# Design review: a minibinder against an Erwiniaceae bacteriocin

The binder covers a largely hydrophobic surface of its target, a bacteriocin from Erwiniaceae. Most of this surface is helical, with leucine, isoleucine and valine side chains standing among glycines and alanines, and only a few polar groups. All structures and binding effects described here are predicted by computation, and none is measured.

The target sequence, which may be one domain of the protein: MRQLNDKEMEQVAGCGILDEIGTNIGAAIGGVVDKGAALGGITLNASAAAGLLGSGIGKLLSLNLLGAIEDIGNGVVGIVENGLSAIKQLTAPK

The starting binder, 78 residues long: DNLKRLIFAYIASQGELAILRVARIGTSASLKRAEKAGDKEMARRLSSLVKHIESAEKIEMGFIEEAREMIIEEIKKQ

The binder meets the target with two helices. Each trial makes one or more replacements in the parent sequence, meaning the best binder so far.

## 1. A18->G

Binder A18, in the first helix, has no steady contact with the target. The predicted binding call for A18->G is no change. Glycine makes no lasting contact either, so the methyl group seems to matter little at the interface. The parent sequence stays.

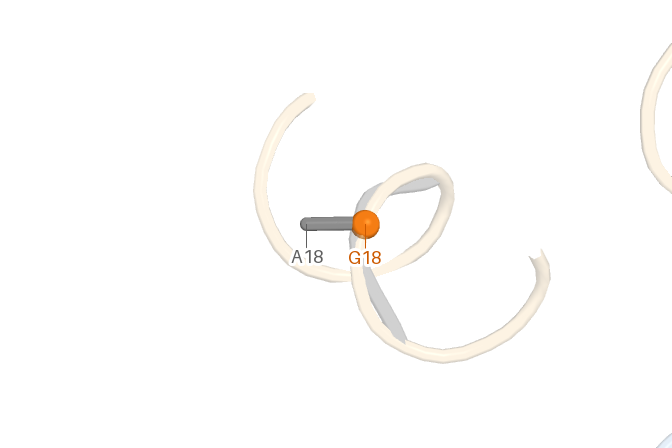
A18->G, with the old side chain in gray and the new in orange; target residues, blue in close-ups, are too distant to appear here. Each close-up shows one of several predicted models, with close polar atoms joined by dashes; the description keeps to bonds found in a majority of the models.

## 2. I19->M

Binder I19, in the first helix, rests against target I29, A50 and I79. When it comes to I19->M, predicted binding gets better. Methionine keeps target A50 and I79, while binder E16 trades a hydrogen bond to the target's G83 backbone for one to N82. Binder A12 loses target A37, and binder R5 its bond to the target's L90 backbone. An unbranched, flexible side chain may let the helix settle differently. M19 is carried forward.

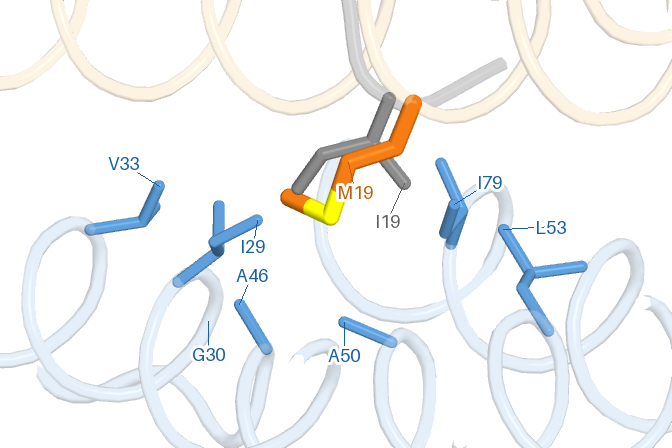
I19->M among target I29, V33, A50, L53 and I79.

## 3. R5->L + L6->V

Early in the first helix, binder R5 lies against target G40 and L90 and hydrogen-bonds to the Q89 backbone, while binder L6 meets target L90. Under R5->L + L6->V, modelled binding is far worse. L5 only grazes target G36, and V6 has no steady partner. Leucine cannot supply arginine's hydrogen bond and valine has less reach, so either could loosen this end.

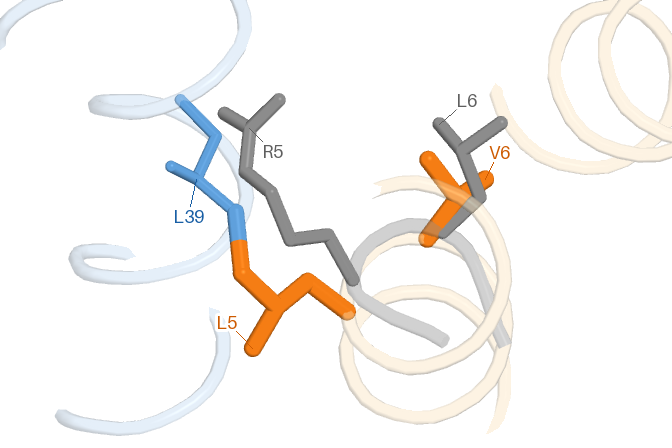
R5->L + L6->V near target L39, with the old binder laid onto the new pose.

## 4. L20->W + F63->M

Binder L20, in the first helix, contacts target V76 and I79; binder F63, in the second, covers target G83, L84 and I87. Following L20->W + F63->M, the complex is predicted to be far less stable. No reliable binding arrangement emerges. Tryptophan may be too bulky, or the flat phenyl ring may be missed.

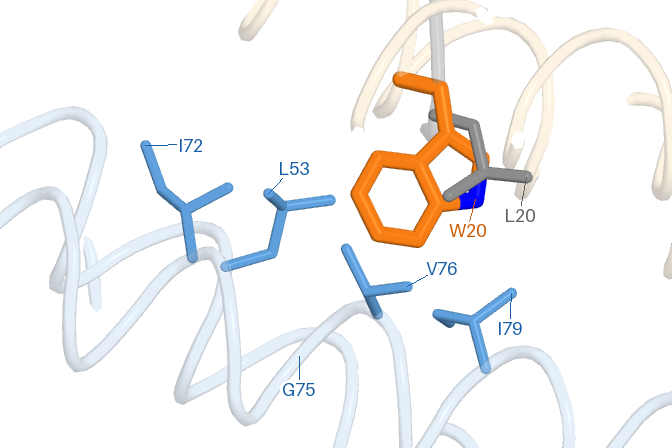
L20->W beside target L53, I72, V76 and I79.

## 5. E16->D + A23->L

In the first helix, binder E16 touches target I79 and hydrogen-bonds to N82, while binder A23 brushes target L53, I57 and I72. The computed binding call for E16->D + A23->L is a large loss. The binder cannot be placed with confidence. Aspartate may fall short of target N82, and leucine may overfill alanine's space.

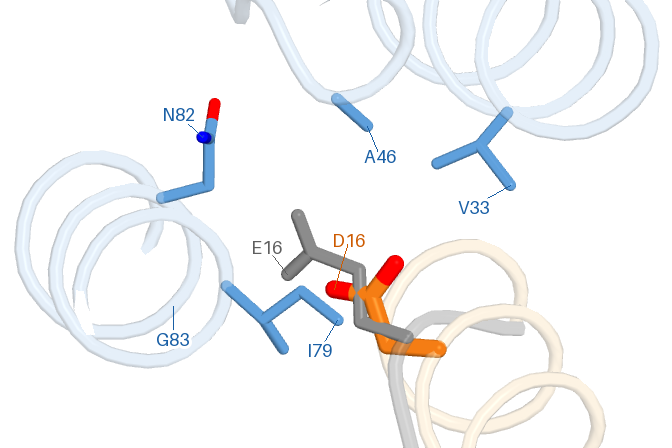
E16->D with target I79, N82 and G83.

## 6. Q14->L + R33->L

In the first helix, binder Q14 has no steady target contact, and binder R33 skims target L60 and L63. With Q14->L + R33->L, predicted binding gets worse. Neither leucine engages the target, so the contacts explain little. Leaving hydrophobic side chains exposed is one possible cost.

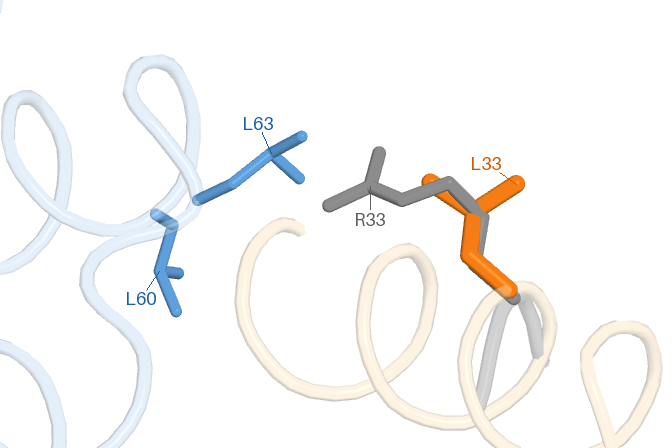
R33->L near target L60 and L63.

## 7. S30->E + A56->S

Binder S30, in the first helix, lightly touches target L60 and L65; binder A56, in the second, grazes target V76 and V80. Under S30->E + A56->S, binding is expected to be worse. E30 presses against both leucines, S56 remains marginal, and binder E16 loses its bond to target N82. Added charge and polarity probably suit these hydrophobic patches poorly.

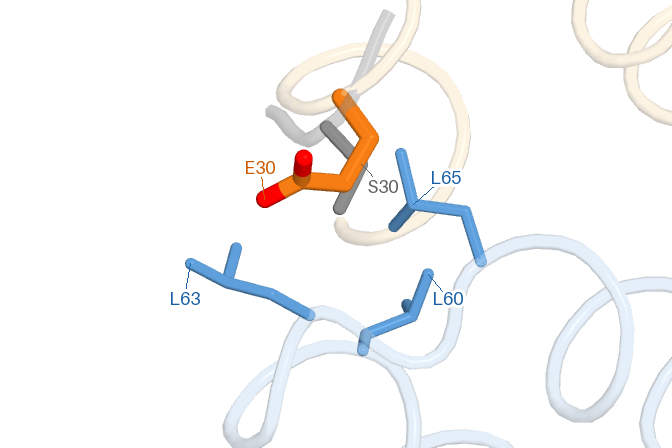
S30->E beside target L60, L63 and L65.

## 8. E69->Q

Binder E69, in the second helix, makes no lasting target contact. Following E69->Q, the modelled complex is about equally stable. Glutamine also stays clear, suggesting that this charge contributes little. The parent sequence keeps E69.

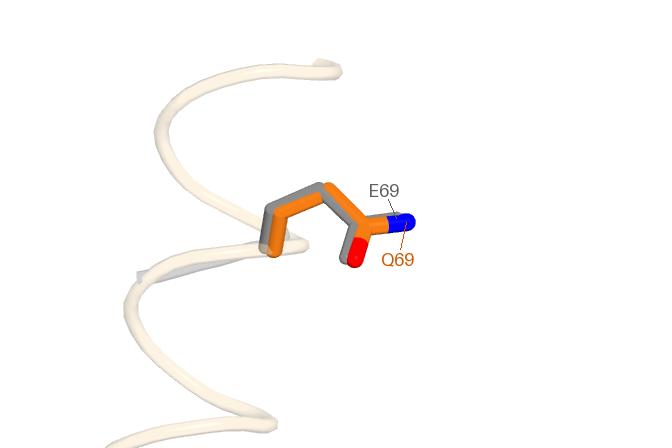
E69->Q, with no target residue near enough to draw.

## 9. R5->Y + E16->V

Binder R5 and E16 hydrogen-bond to the target's Q89 backbone and N82, respectively. The predicted binding call for R5->Y + E16->V is a large loss. Y5 still meets target G40 and V16 target I79, but both bonds vanish, and binder L6 and A9 leave target L90. These polar links may hold the first helix in position.

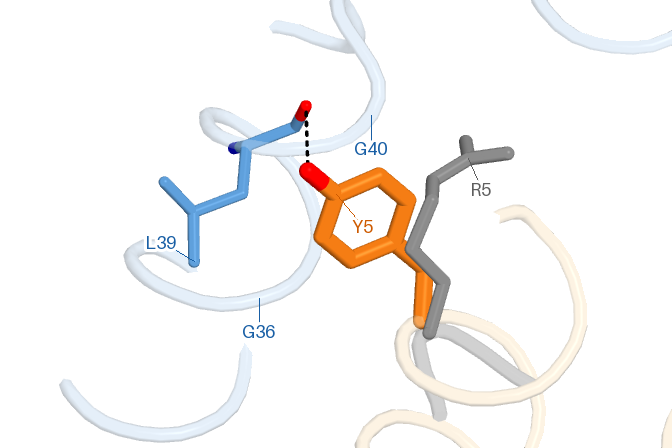
R5->Y near target G36, L39 and G40, with the old binder superimposed on the new pose.

## 10. V22->T

Binder V22, in the first helix, just reaches target I57. When it comes to V22->T, computed binding stays about where it was. Threonine makes the same glancing contact, probably because its shape resembles valine's. The parent sequence is unchanged.

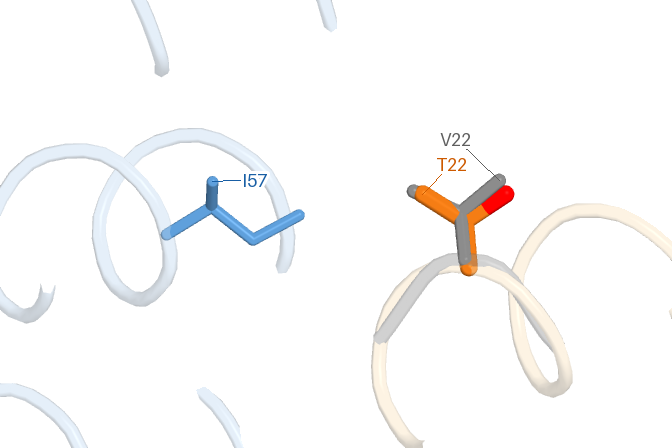
V22->T next to target I57.

## 11. A34->M + H52->F

Binder A34, in the first helix, has no steady partner; binder H52, in the second, sits against target V76. Under A34->M + H52->F, predicted binding is better. M34 reaches target L65, and F52 covers target V76 and V77. Both add nonpolar contact, so either or both may account for the gain. Both enter the parent sequence.

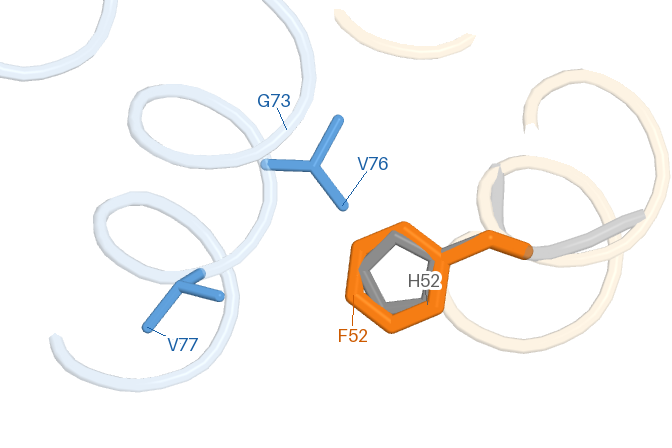
H52->F with target G73, V76 and V77.

## 12. L20->F + M42->Q

Binder L20 contacts target V76 and I79, and binder M42, in the second helix, lies against target L65 and L66. Following L20->F + M42->Q, the computed complex is far less stable. Its geometry is too uncertain to assign contacts. The ring may crowd the interface, while polar glutamine is a poor match for leucines.

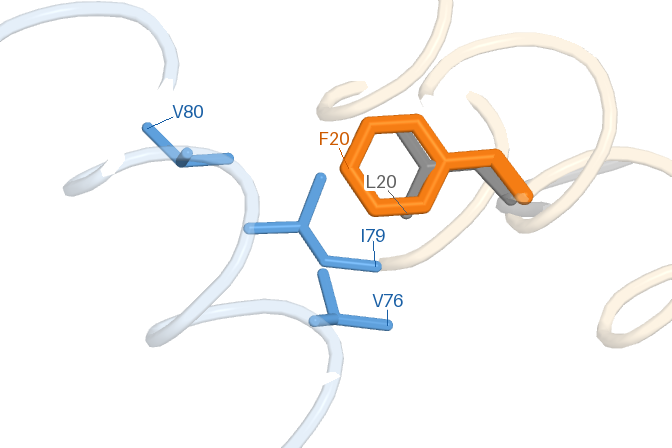
L20->F beside target V76, I79 and V80.

## 13. R5->T + F52->M

Binder R5 engages target G40, Q89 and L90, and binder F52 covers target V76 and V77. The modelled binding call for R5->T + F52->M is a large loss. T5 touches target I42 instead, and M52 meets target G73 and V76. Binder F8 loses target L39 and G40, and binder A9 loses target L90, suggesting that the start of the first helix slips.

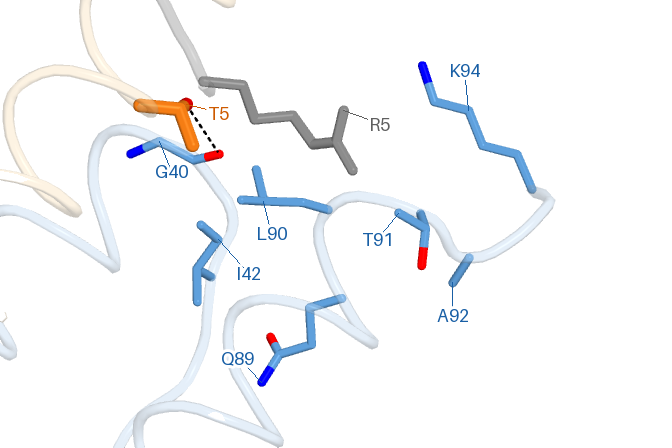
R5->T among target G40, I42, Q89 and L90.

## 14. R5->I + V22->W

Binder R5 spans target G40, Q89 and L90, while binder V22 brushes target I57. With R5->I + V22->W, predicted binding gets much worse. W22 sits firmly against target I57, but I5 keeps only target G40, and binder E16 parts from target N82. The lost hydrogen bonds may outweigh the added packing.

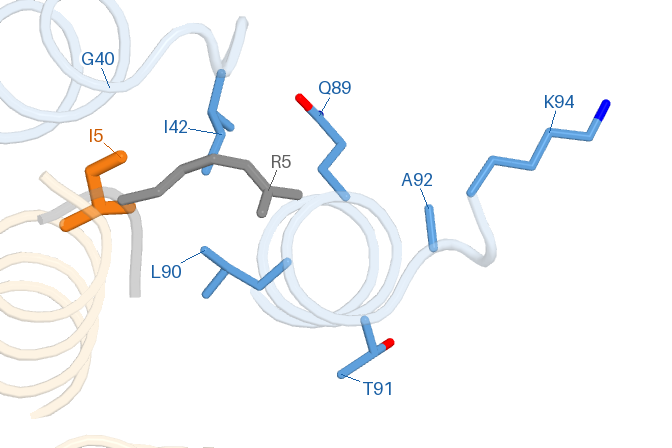
R5->I with target G40, Q89, L90 and K94.

## 15. L49->S + A67->I

In the second helix, binder L49 contacts target I69 and I72, while binder A67 has no steady contact. Under L49->S + A67->I, computed binding is better. I67 reaches target I87 and L90. S49 keeps target I69, binder I53 picks up target I72, and binder A12 regains target A37. The new hydrophobic contacts plausibly help, though neither replacement is tested alone. Both are carried forward.

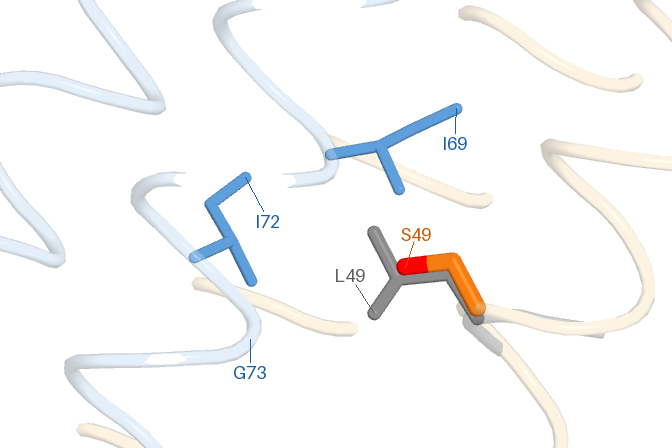
L49->S near target I69, I72 and G73.

## 16. A12->V + I53->Y

Binder A12, in the first helix, touches target A37; binder I53, in the second, touches target I72. Following A12->V + I53->Y, the complex is expected to be far less stable. V12 adds target V33 and Y53 adds target V76, but binder M19 loses target I29 and V33. Extra bulk may wedge the surfaces apart.

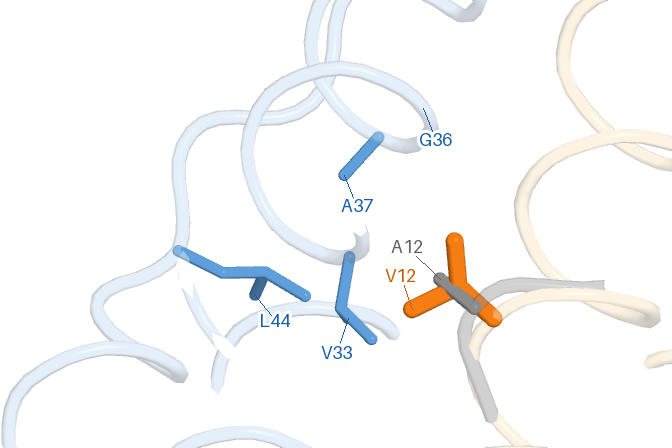
A12->V among target V33, G36, A37 and L44.

## 17. A12->M + I59->F

Binder A12 rests on target A37, and binder I59, in the second helix, skims target V80. The predicted binding call for A12->M + I59->F is a large loss. M12 reaches target V33 and L44, and F59 target V80 and L84. However, binder F8 and A9 lose their hold on target L39, G40 and L90, perhaps because the larger side chains displace the first helix.

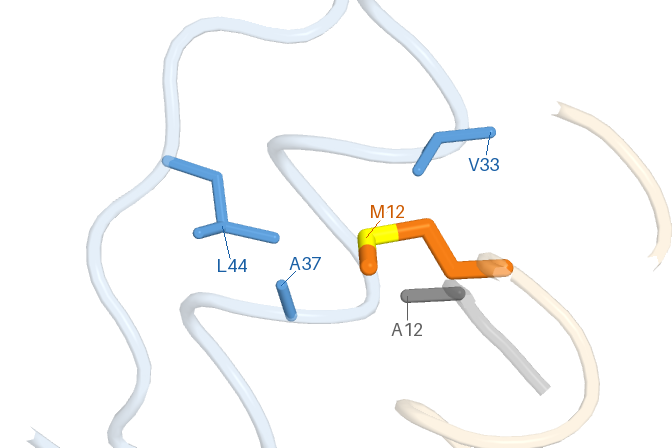
A12->M beside target V33, A37 and L44.

## 18. E60->S

Binder E60, in the second helix, grazes target I79 and G83. When it comes to E60->S, modelled binding stays about level. Serine still brushes target I79, and the position appears peripheral. The parent sequence retains E60.

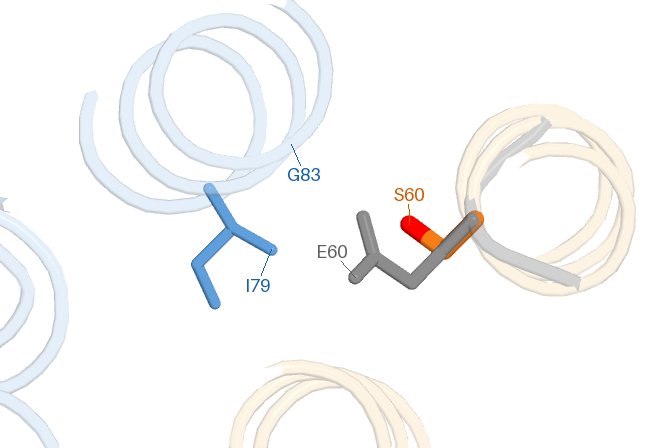
E60->S near target I79 and G83.

## 19. L46->A + F63->I

In the second helix, binder L46 contacts target I69, and binder F63 covers target G83, L84 and I87. Under L46->A + F63->I, predicted binding is worse. A46 scarcely reaches target I69, while I63 keeps the ring's partners. The cost may come from thinner packing at binder position 46, a poorer fit at 63, or both.

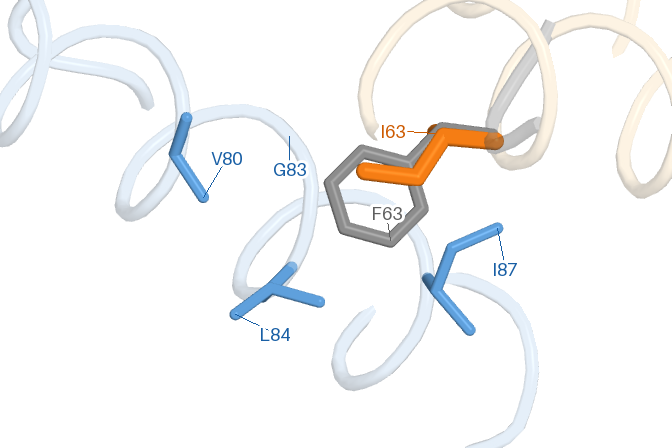
F63->I with target V80, G83, L84 and I87.

## The resulting design

The best design comes from trial 15 and carries I19->M + A34->M + L49->S + H52->F + A67->I. It is predicted to bind far better than the starting binder, and its interface is modelled with confidence.

Its sequence: DNLKRLIFAYIASQGELAMLRVARIGTSASLKRMEKAGDKEMARRLSSSVKFIESAEKIEMGFIEEIREMIIEEIKKQ

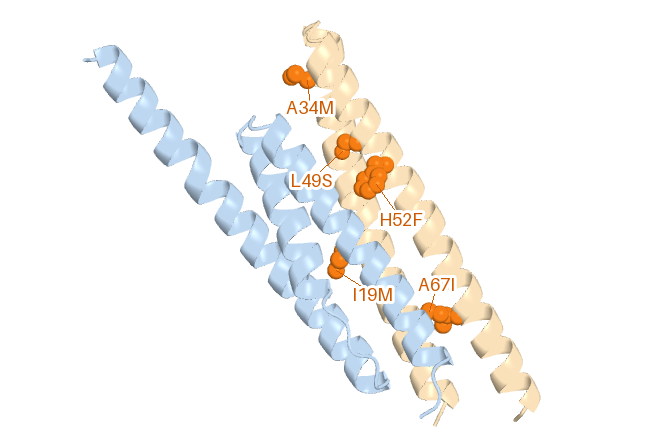
The final complex, with the target pale blue, the binder pale orange and the side chains that differ from the start as orange spheres.

## What this target wants from a binder

The predictions favor broad hydrophobic coverage with a few polar anchors. On the first helix, they favor flexible M19 against target I29, V33, A50 and I79, the only gain traced to a single replacement. They also favor long, hydrogen-bonding side chains at binder R5 and E16, which reach the target's Q89 backbone and N82. Every variant lacking either fares far worse, even though R5 lies near the like-charged target K94. Small A12 and medium-sized L20 appear to suit the binder's close approach to target A37 and V76. Those four positions are only ever changed in paired trials, so their individual roles are inferred. Binder L6 and A9 add nonpolar contact with target L90, and binder F8 with target L39 and G40.

Elsewhere, the favored design sets M34 and M42 against target L65, L46 against target I69, I53 against target I72, and I67 against target I87 and L90. The binder's aromatic F52 and F63 lie over target G73 and G83 and their aliphatic neighbors. Binder position 49 accepts serine, at least alongside I67, and positions 18, 22, 60 and 69 tolerate the replacements tried.

The predictions argue against removing the polar anchors, enlarging binder positions 12 or 20, and placing polar or charged groups against the target's L60, L65 and L66 patch. Added bulk looks most useful where it reaches uncovered hydrophobic surface and leaves the first helix seated.